The target is a cysteine methyltransferase from Arthrobacter, possibly a single domain of it. Its binding site spans helices and loops, with nonpolar side chains lying beside acidic and basic ones.

Target sequence: MRSAADYQESVLDVARLIPPAFVLTYGDIAELLECGGPRQVGAAMSRSGSAAPWWRVIRAGGLPPRGLAGEAHPHYAAEGTPLRASGSGRGQDGDYAVDLRSARWAPSAEELGELTRIRERLRGPSETDTAPTLA

Starting minibinder, 76 residues: QPESSIRFLIKLRRFTKREAERQGNDRFSDEAIDEVAAEAIRRGLGLRELMRLVQRAFGFDNFDDLYRSFLRVLRA

Here is the predicted structure of the unmutated complex.
């Protein structure tokens, strides 16, 4: 039983786990959750971006979130996120990208455990759980 | 990056799930592959040692075929 709200919360929980100076792409999150695709992850981030470190979730190739390269840059500078000069040619996304070779998150064993819990929660236990109804 | 990169972990998880399905093997679970990966990270295991753990955890046959198949996934 997945609702749009449950999916959105799971996307935000993954984003919150990404440490400073590290990033994931929208596709990375979709693959970690085994649910949805990069578009659905992008939509979830767009709805509640201020609830999570939205600049740490980026487009393929290291591109900052669409239209937000200027707003993201101070966060990358403050965190020490590795950047590179961008050959994208798009201009409106800024003249830089995140250097995914260096900045893609490499979770610790503990962080991997947290990711597993998020994925299992998204799958959801059945409604056969013994939630107390004491009424 | 071998054992700790998120892209590597996604590829490992996918590969192991597909291999278990291919062999008709019911031993795959998210917890099992995540525990193998966590152990490899804690011990700093190389790729070959990791794939031995995968083989043993899931009872896959023919280590050389398993290892070569995963190398192809990493190079794709």
């Amino acid at each position: 039983m997945r609702s749009a709200a449950d999916y959105q919360e799971s996307v935000l929980d993954v984003a919150r786990l990404i440490p400073p100076a590290f990033v994931l792409t929208y596709g990375d999150i979709a693959e970690l959750l085994e649910c949805g695709g990069p578009r659905q992850v992008g939509a979830a981030m767009s709805r509640s971006g201020s609830a999570a470190p939205w600049w740490r979730v980026i487009r393929a190739g290291g591109l900052p979130p669409r239209g937000l390269a200027g707003e993201a840059h101070p966060h990358y500078a403050a965190e020490g996120t590795p950047l590179r000069a961008s050959g994208s040619g798009r201009g409106q996304d800024g003249d830089y990208a995140v250097d995914l070779r260096s900045a893609r998150w490499a979770p610790s064993a503990e962080e991997l455990g947290e990711l597993t819990r998020i994925r299992e929660r998204l799958r959801g236990p059945s409604e056969t759980d013994t939630a107390p109804t004491l009424a | 990056q071998p054992e700790s990169s998120i892209r590597f972990l996604i590829k490992l998880r996918r590969f192991t799930k597909r291999e278990a399905e291919r062999q008709g093997n019911d031993r795959f679970s998210d917890e099992a592959i995540d525990e193998v990966a966590a152990e490899a990270i804690r011990r700093g295991l190389g790729l070959r040692e990791l794939m031995r753990l995968v083989q043993r955890a899931f009872g896959f046959d023919n280590f050389d075929d398993l290892y070569r198949s995963f190398l192809r996934v990493l190079r794709a």

Every structure here, and every gain, loss or tie, is computed rather than measured. Each mutant is made from and compared with the parent sequence, the best design so far. Mutations are always in the binder, and target residues are labelled as such.

Q: How does A38R/R42H affect the binder compared with the parent sequence?

A: It probably underperforms. A38 and R42, in the binder's second helix, both rest against target A109, and the mutant cannot be placed reliably. Arginine may be too bulky at position 38, but either mutation could be responsible.

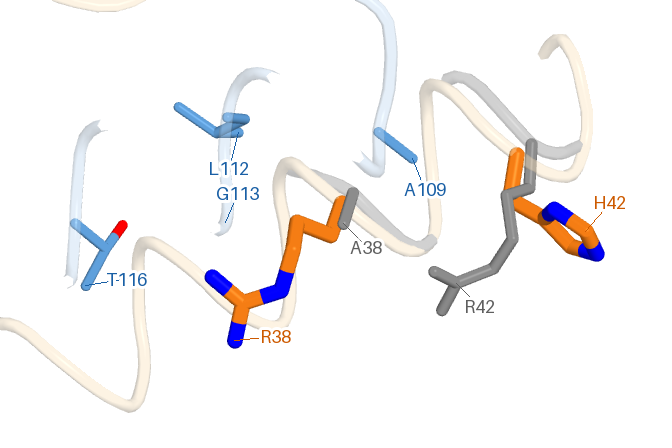
A38R/R42H near target A109, L112 and T116, with old side chains gray, new ones orange and target residues blue. Only one of the repeated predictions is pictured each time, with dashes for its possible hydrogen bonds; the text goes by what most predictions agree on, which may be fewer bonds.

Q: Does R42V retain, exceed or fall short of the parent's binding?

A: It is predicted to fall short. R42 lies against target A109, and the valine mutant has no dependable pose. A short, branched side chain may fail to reach that surface, and valine also favors helices less than arginine does.

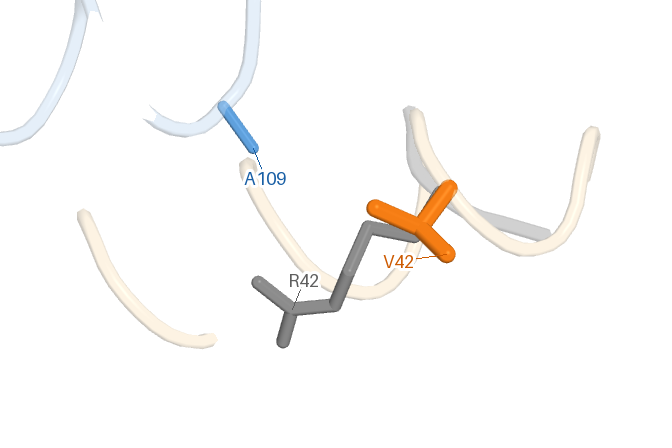
R42V beside target A109.

Q: If I41L were made, would it lose grip on the target?

A: Yes, its grip is expected to loosen. I41, in the second helix, only grazes target P107, A109 and L112, and the mutant's placement is uncertain. These faint contacts do not explain the cost of so conservative a swap.

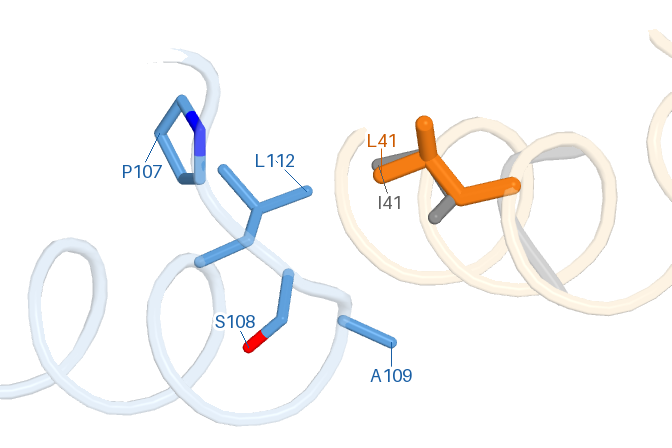
I41L with target P107, S108, A109 and L112.

Q: Is binding enhanced by A37L?

A: No, predicted binding is essentially unaltered. A37, in the second helix, hardly reaches target L112, whereas leucine packs against it. The added nonpolar contact brings no clear benefit, so alanine stays.

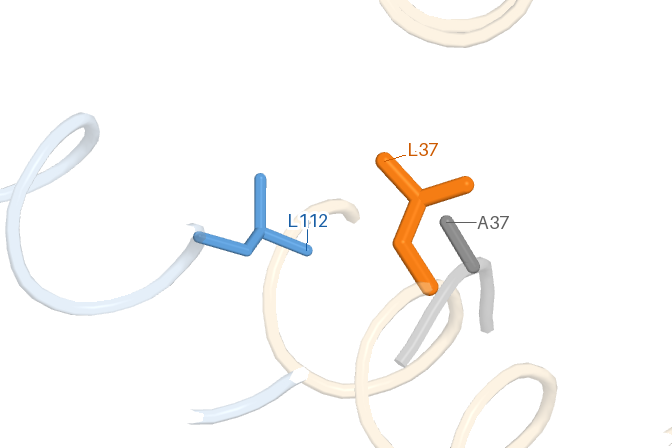
A37L beside target L112.

Q: Judge I6F/R7K: does binding drop?

A: Yes, it is predicted to drop. In the first helix, I6 nestles among target L24, L32, R104 and P107 and shares a backbone hydrogen bond with target W105. R7 forms salt bridges with target D28 and E31. The mutant has no trustworthy pose; phenylalanine may crowd the site, lysine may replace arginine poorly, or both.

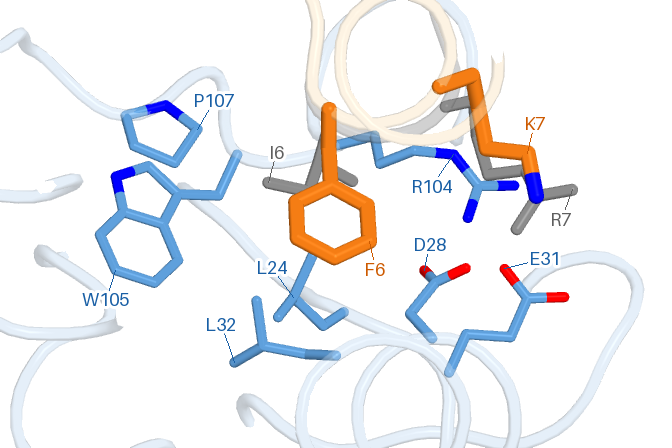
I6F/R7K among target L24, D28, E31, L32 and W105.

Q: How does R7L/R13K compare with the parent sequence?

A: It probably underperforms by a wide margin. Leucine cannot form R7's salt bridges. R13, on the same helix, pairs with target E34 close to target R119, and lysine keeps its charge but changes its geometry. No reliable complex emerges, and the two effects cannot be separated.

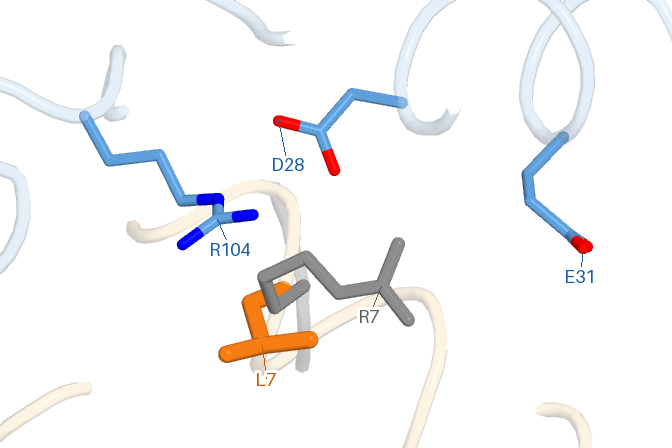
R7L with target D28, E31 and R104.

Q: Does R7N retain, exceed or fall short of the parent's binding?

A: It falls far short in the prediction. This mutant isolates R7, which lies against target R104 while pairing with target D28 and E31. The new contacts are unresolved, but short, neutral asparagine probably lacks both the reach and the charge.

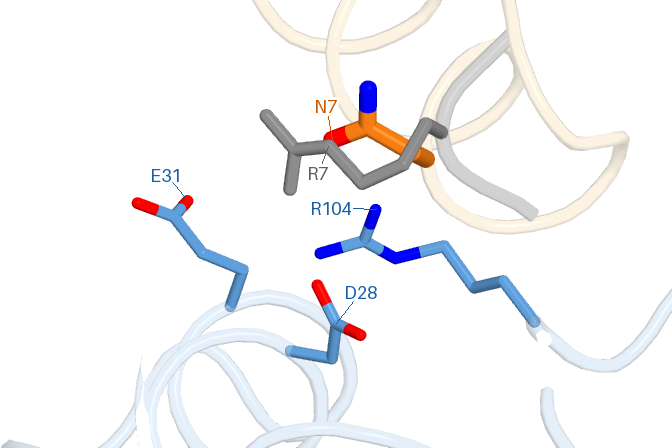
R7N with target D28, E31 and R104.

Q: If I6Y were made, would it lose grip on the target?

A: Yes, its modelled grip loosens greatly, leaving no convincing pose. Isoleucine's niche by target L24, L32 and P107 may be too tight for an aromatic ring, a reading that also fits I6F/R7K.

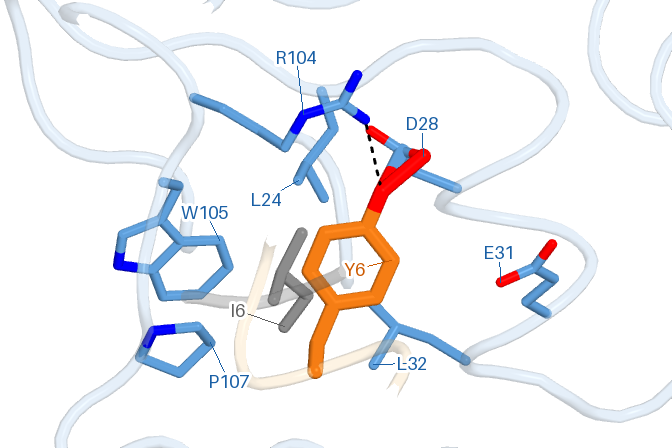
I6Y among target L24, L32, R104, W105 and P107.

Q: Is binding enhanced by R42W?

A: No, predicted binding is sharply diminished, and the binder's position becomes uncertain. With valine also unfavorable, and histidine part of a losing pair, the contact with target A109 may suit a long, flexible side chain. That contact alone hardly explains so large a loss.

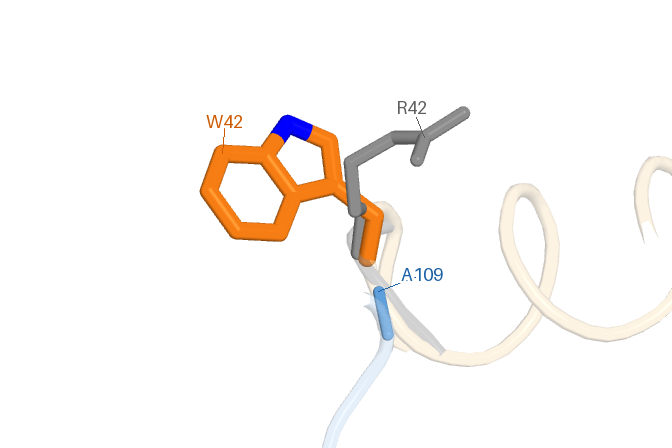
R42W beside target A109, with the mutant laid onto the parent's pose.

Q: Judge R7K/R14H: does binding drop?

A: Yes, computed binding drops. R7 and R14, both in the first helix, form salt bridges with target E31. The mutant cannot be positioned with confidence, but lysine offers fewer hydrogen bonds than arginine and histidine is mostly uncharged, so either could weaken that pairing.

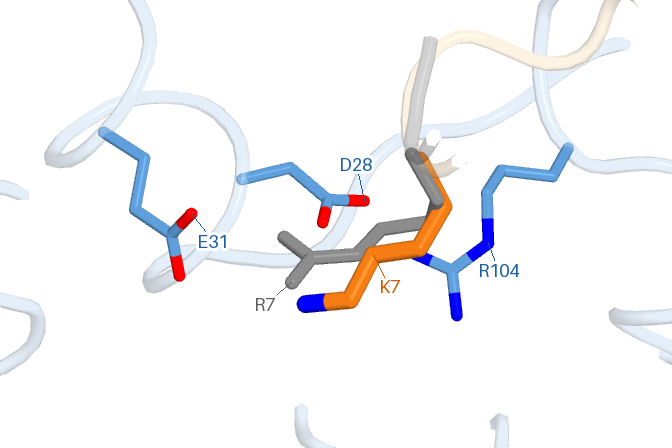
R7K with target D28, E31 and R104.

Q: How does D34E/A37I compare with the parent sequence?

A: It probably underperforms. D34, in the second helix, hydrogen-bonds to target T116 and pairs with target R119. With no settled pose the cause is open: the longer glutamate may overshoot these partners, or branched isoleucine may fit poorly beside target L112.

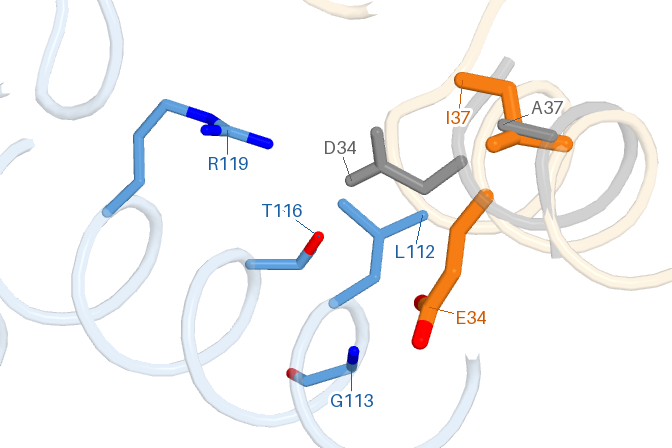
D34E/A37I near target L112, T116 and R119.

Q: Does S5M/D34W retain, exceed or fall short of the parent's binding?

A: It is expected to fall far short, and no credible pose appears. S5, in the opening loop, only brushes target W105 and A106. Tryptophan removes the carboxylate that engages target T116 and R119, making D34W the likelier cause, though it is not tested alone.

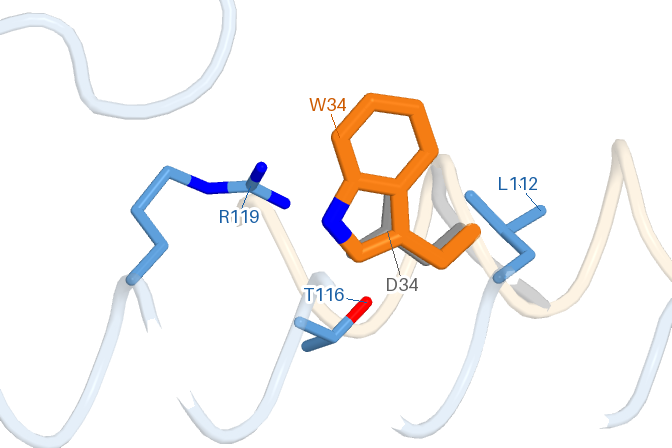
D34W near target L112, T116 and R119, with the mutant laid onto the parent's pose.

Q: If E31R were made, would it lose grip on the target?

A: No, its grip is predicted to tighten. Binder E31, in the second helix, sits close to the equally negative target E120, and arginine forms a salt bridge there instead. Turning repulsion into attraction probably outweighs the loss of D34's packing against target T116. This mutant becomes the parent sequence.

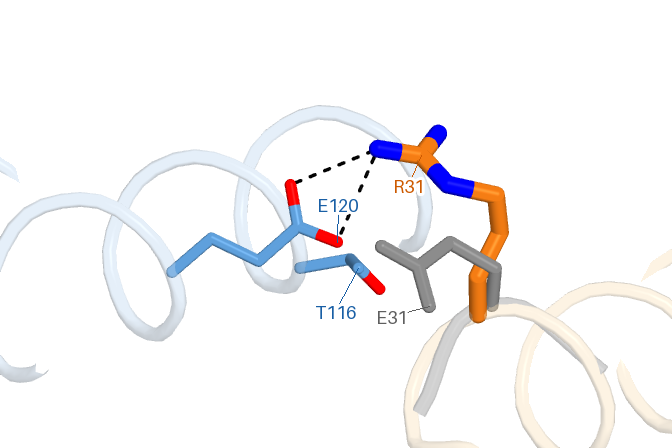
E31R near target T116 and E120, with the old binder laid onto the new pose.

Q: Is binding enhanced by E3R/S4Y?

A: Yes, predicted binding is greatly enhanced. In the opening loop, E3 has no lasting target contact, whereas R3 lies against target F22 and A106. Position 4 only skims target A106 and P107, before and after.

Elsewhere, I6 trades packing on target R104 for W105, R13 gains a hydrogen bond to the backbone of target E31, and I41 meets target S108. The contacts point toward arginine's long side chain, but neither mutation is isolated. Both are carried forward.

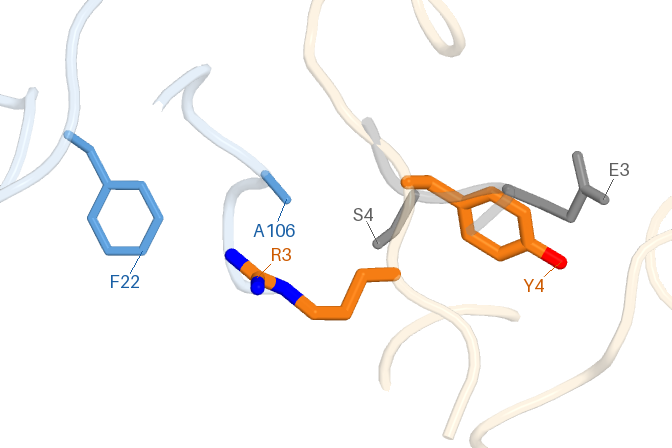
E3R/S4Y with target F22 and A106.

Q: Judge D30S/Q55A: does binding drop?

A: No, it is predicted to climb. In this parent, D30 of the second helix touches target R119 and pairs with target R123, but sits near the negative target E34. Neutral serine gives up those contacts and hydrogen-bonds to that glutamate. Position 55, in the third helix, has no persistent target contact either way.

I6 gains packing on target D28, while R7 loses its salt bridge to target E31, I10 its packing on target L32, and D34 its packing on target L112. Relieved repulsion may explain the gain, although Q55A could contribute. Both join the parent sequence.

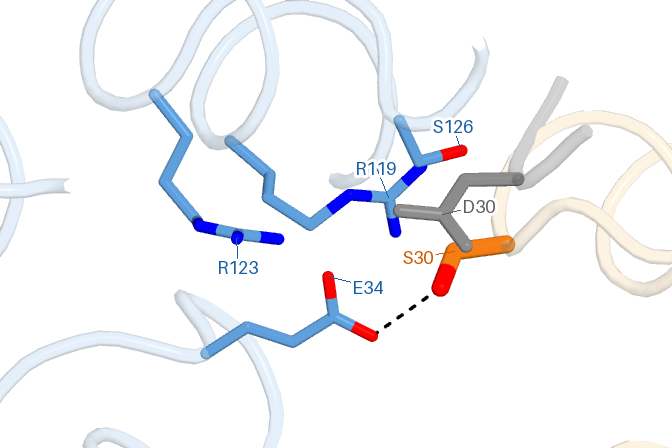
D30S with target E34, R119 and R123.

Q: How does S5D/A38I compare with the parent sequence?

A: It probably matches it. D5 packs against target R104 and A106, which serine only grazes, and I38 adds target L112 to alanine's contact with target A109. R3 also gains hydrogen bonds to the backbone of target S102 and R104. These additions yield no clear advantage, so neither mutation is kept.

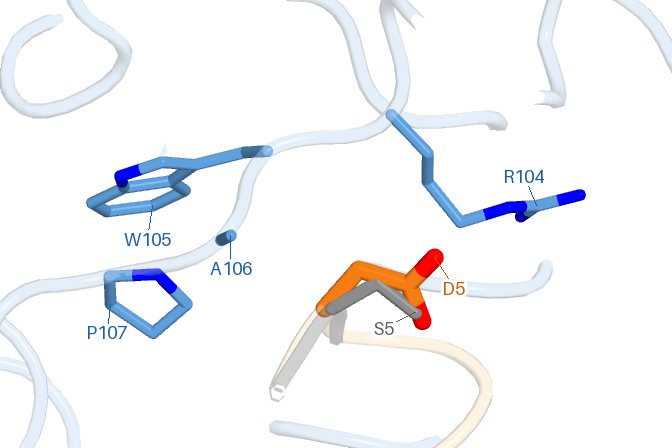
S5D with target R104, W105, A106 and P107.

The best design overall carries E3R/S4Y/D30S/E31R/Q55A. It has a confidently modelled interface and is predicted to perform far better than the start.

Final sequence: QPRYSIRFLIKLRRFTKREAERQGNDRFSSRAIDEVAAEAIRRGLGLRELMRLVARAFGFDNFDDLYRSFLRVLRA

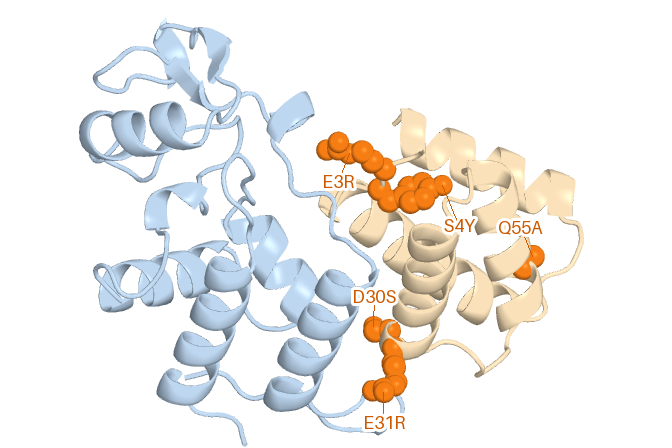
The final complex, with the target pale blue, the binder pale orange and side chains that differ from the start as orange spheres.

The predictions favor a binder that meets this target with two helices. The first supplies aliphatic I6, L9 and I10 to the surface around target L24, E31, L32 and P107, while R13 and R14 pair with target E34 and E31. Arginine is also preferred at position 7, although in the final model it rests on target R104 without its earlier salt bridges.

The second helix does best with D34 facing target T116 and R119, a positive residue at 31 facing target E120, and I41 and R42 against target A109. Small, neutral S30 near target E34 and the loop pair R3/Y4 are favored too, on evidence from double mutants only.

The predictions argue against aromatic rings at binder position 6, tryptophan at 34 or 42, shortening the interface arginines, and placing an acid opposite target E120. Extra nonpolar bulk at 37 or 38 adds contact without a clear predicted gain.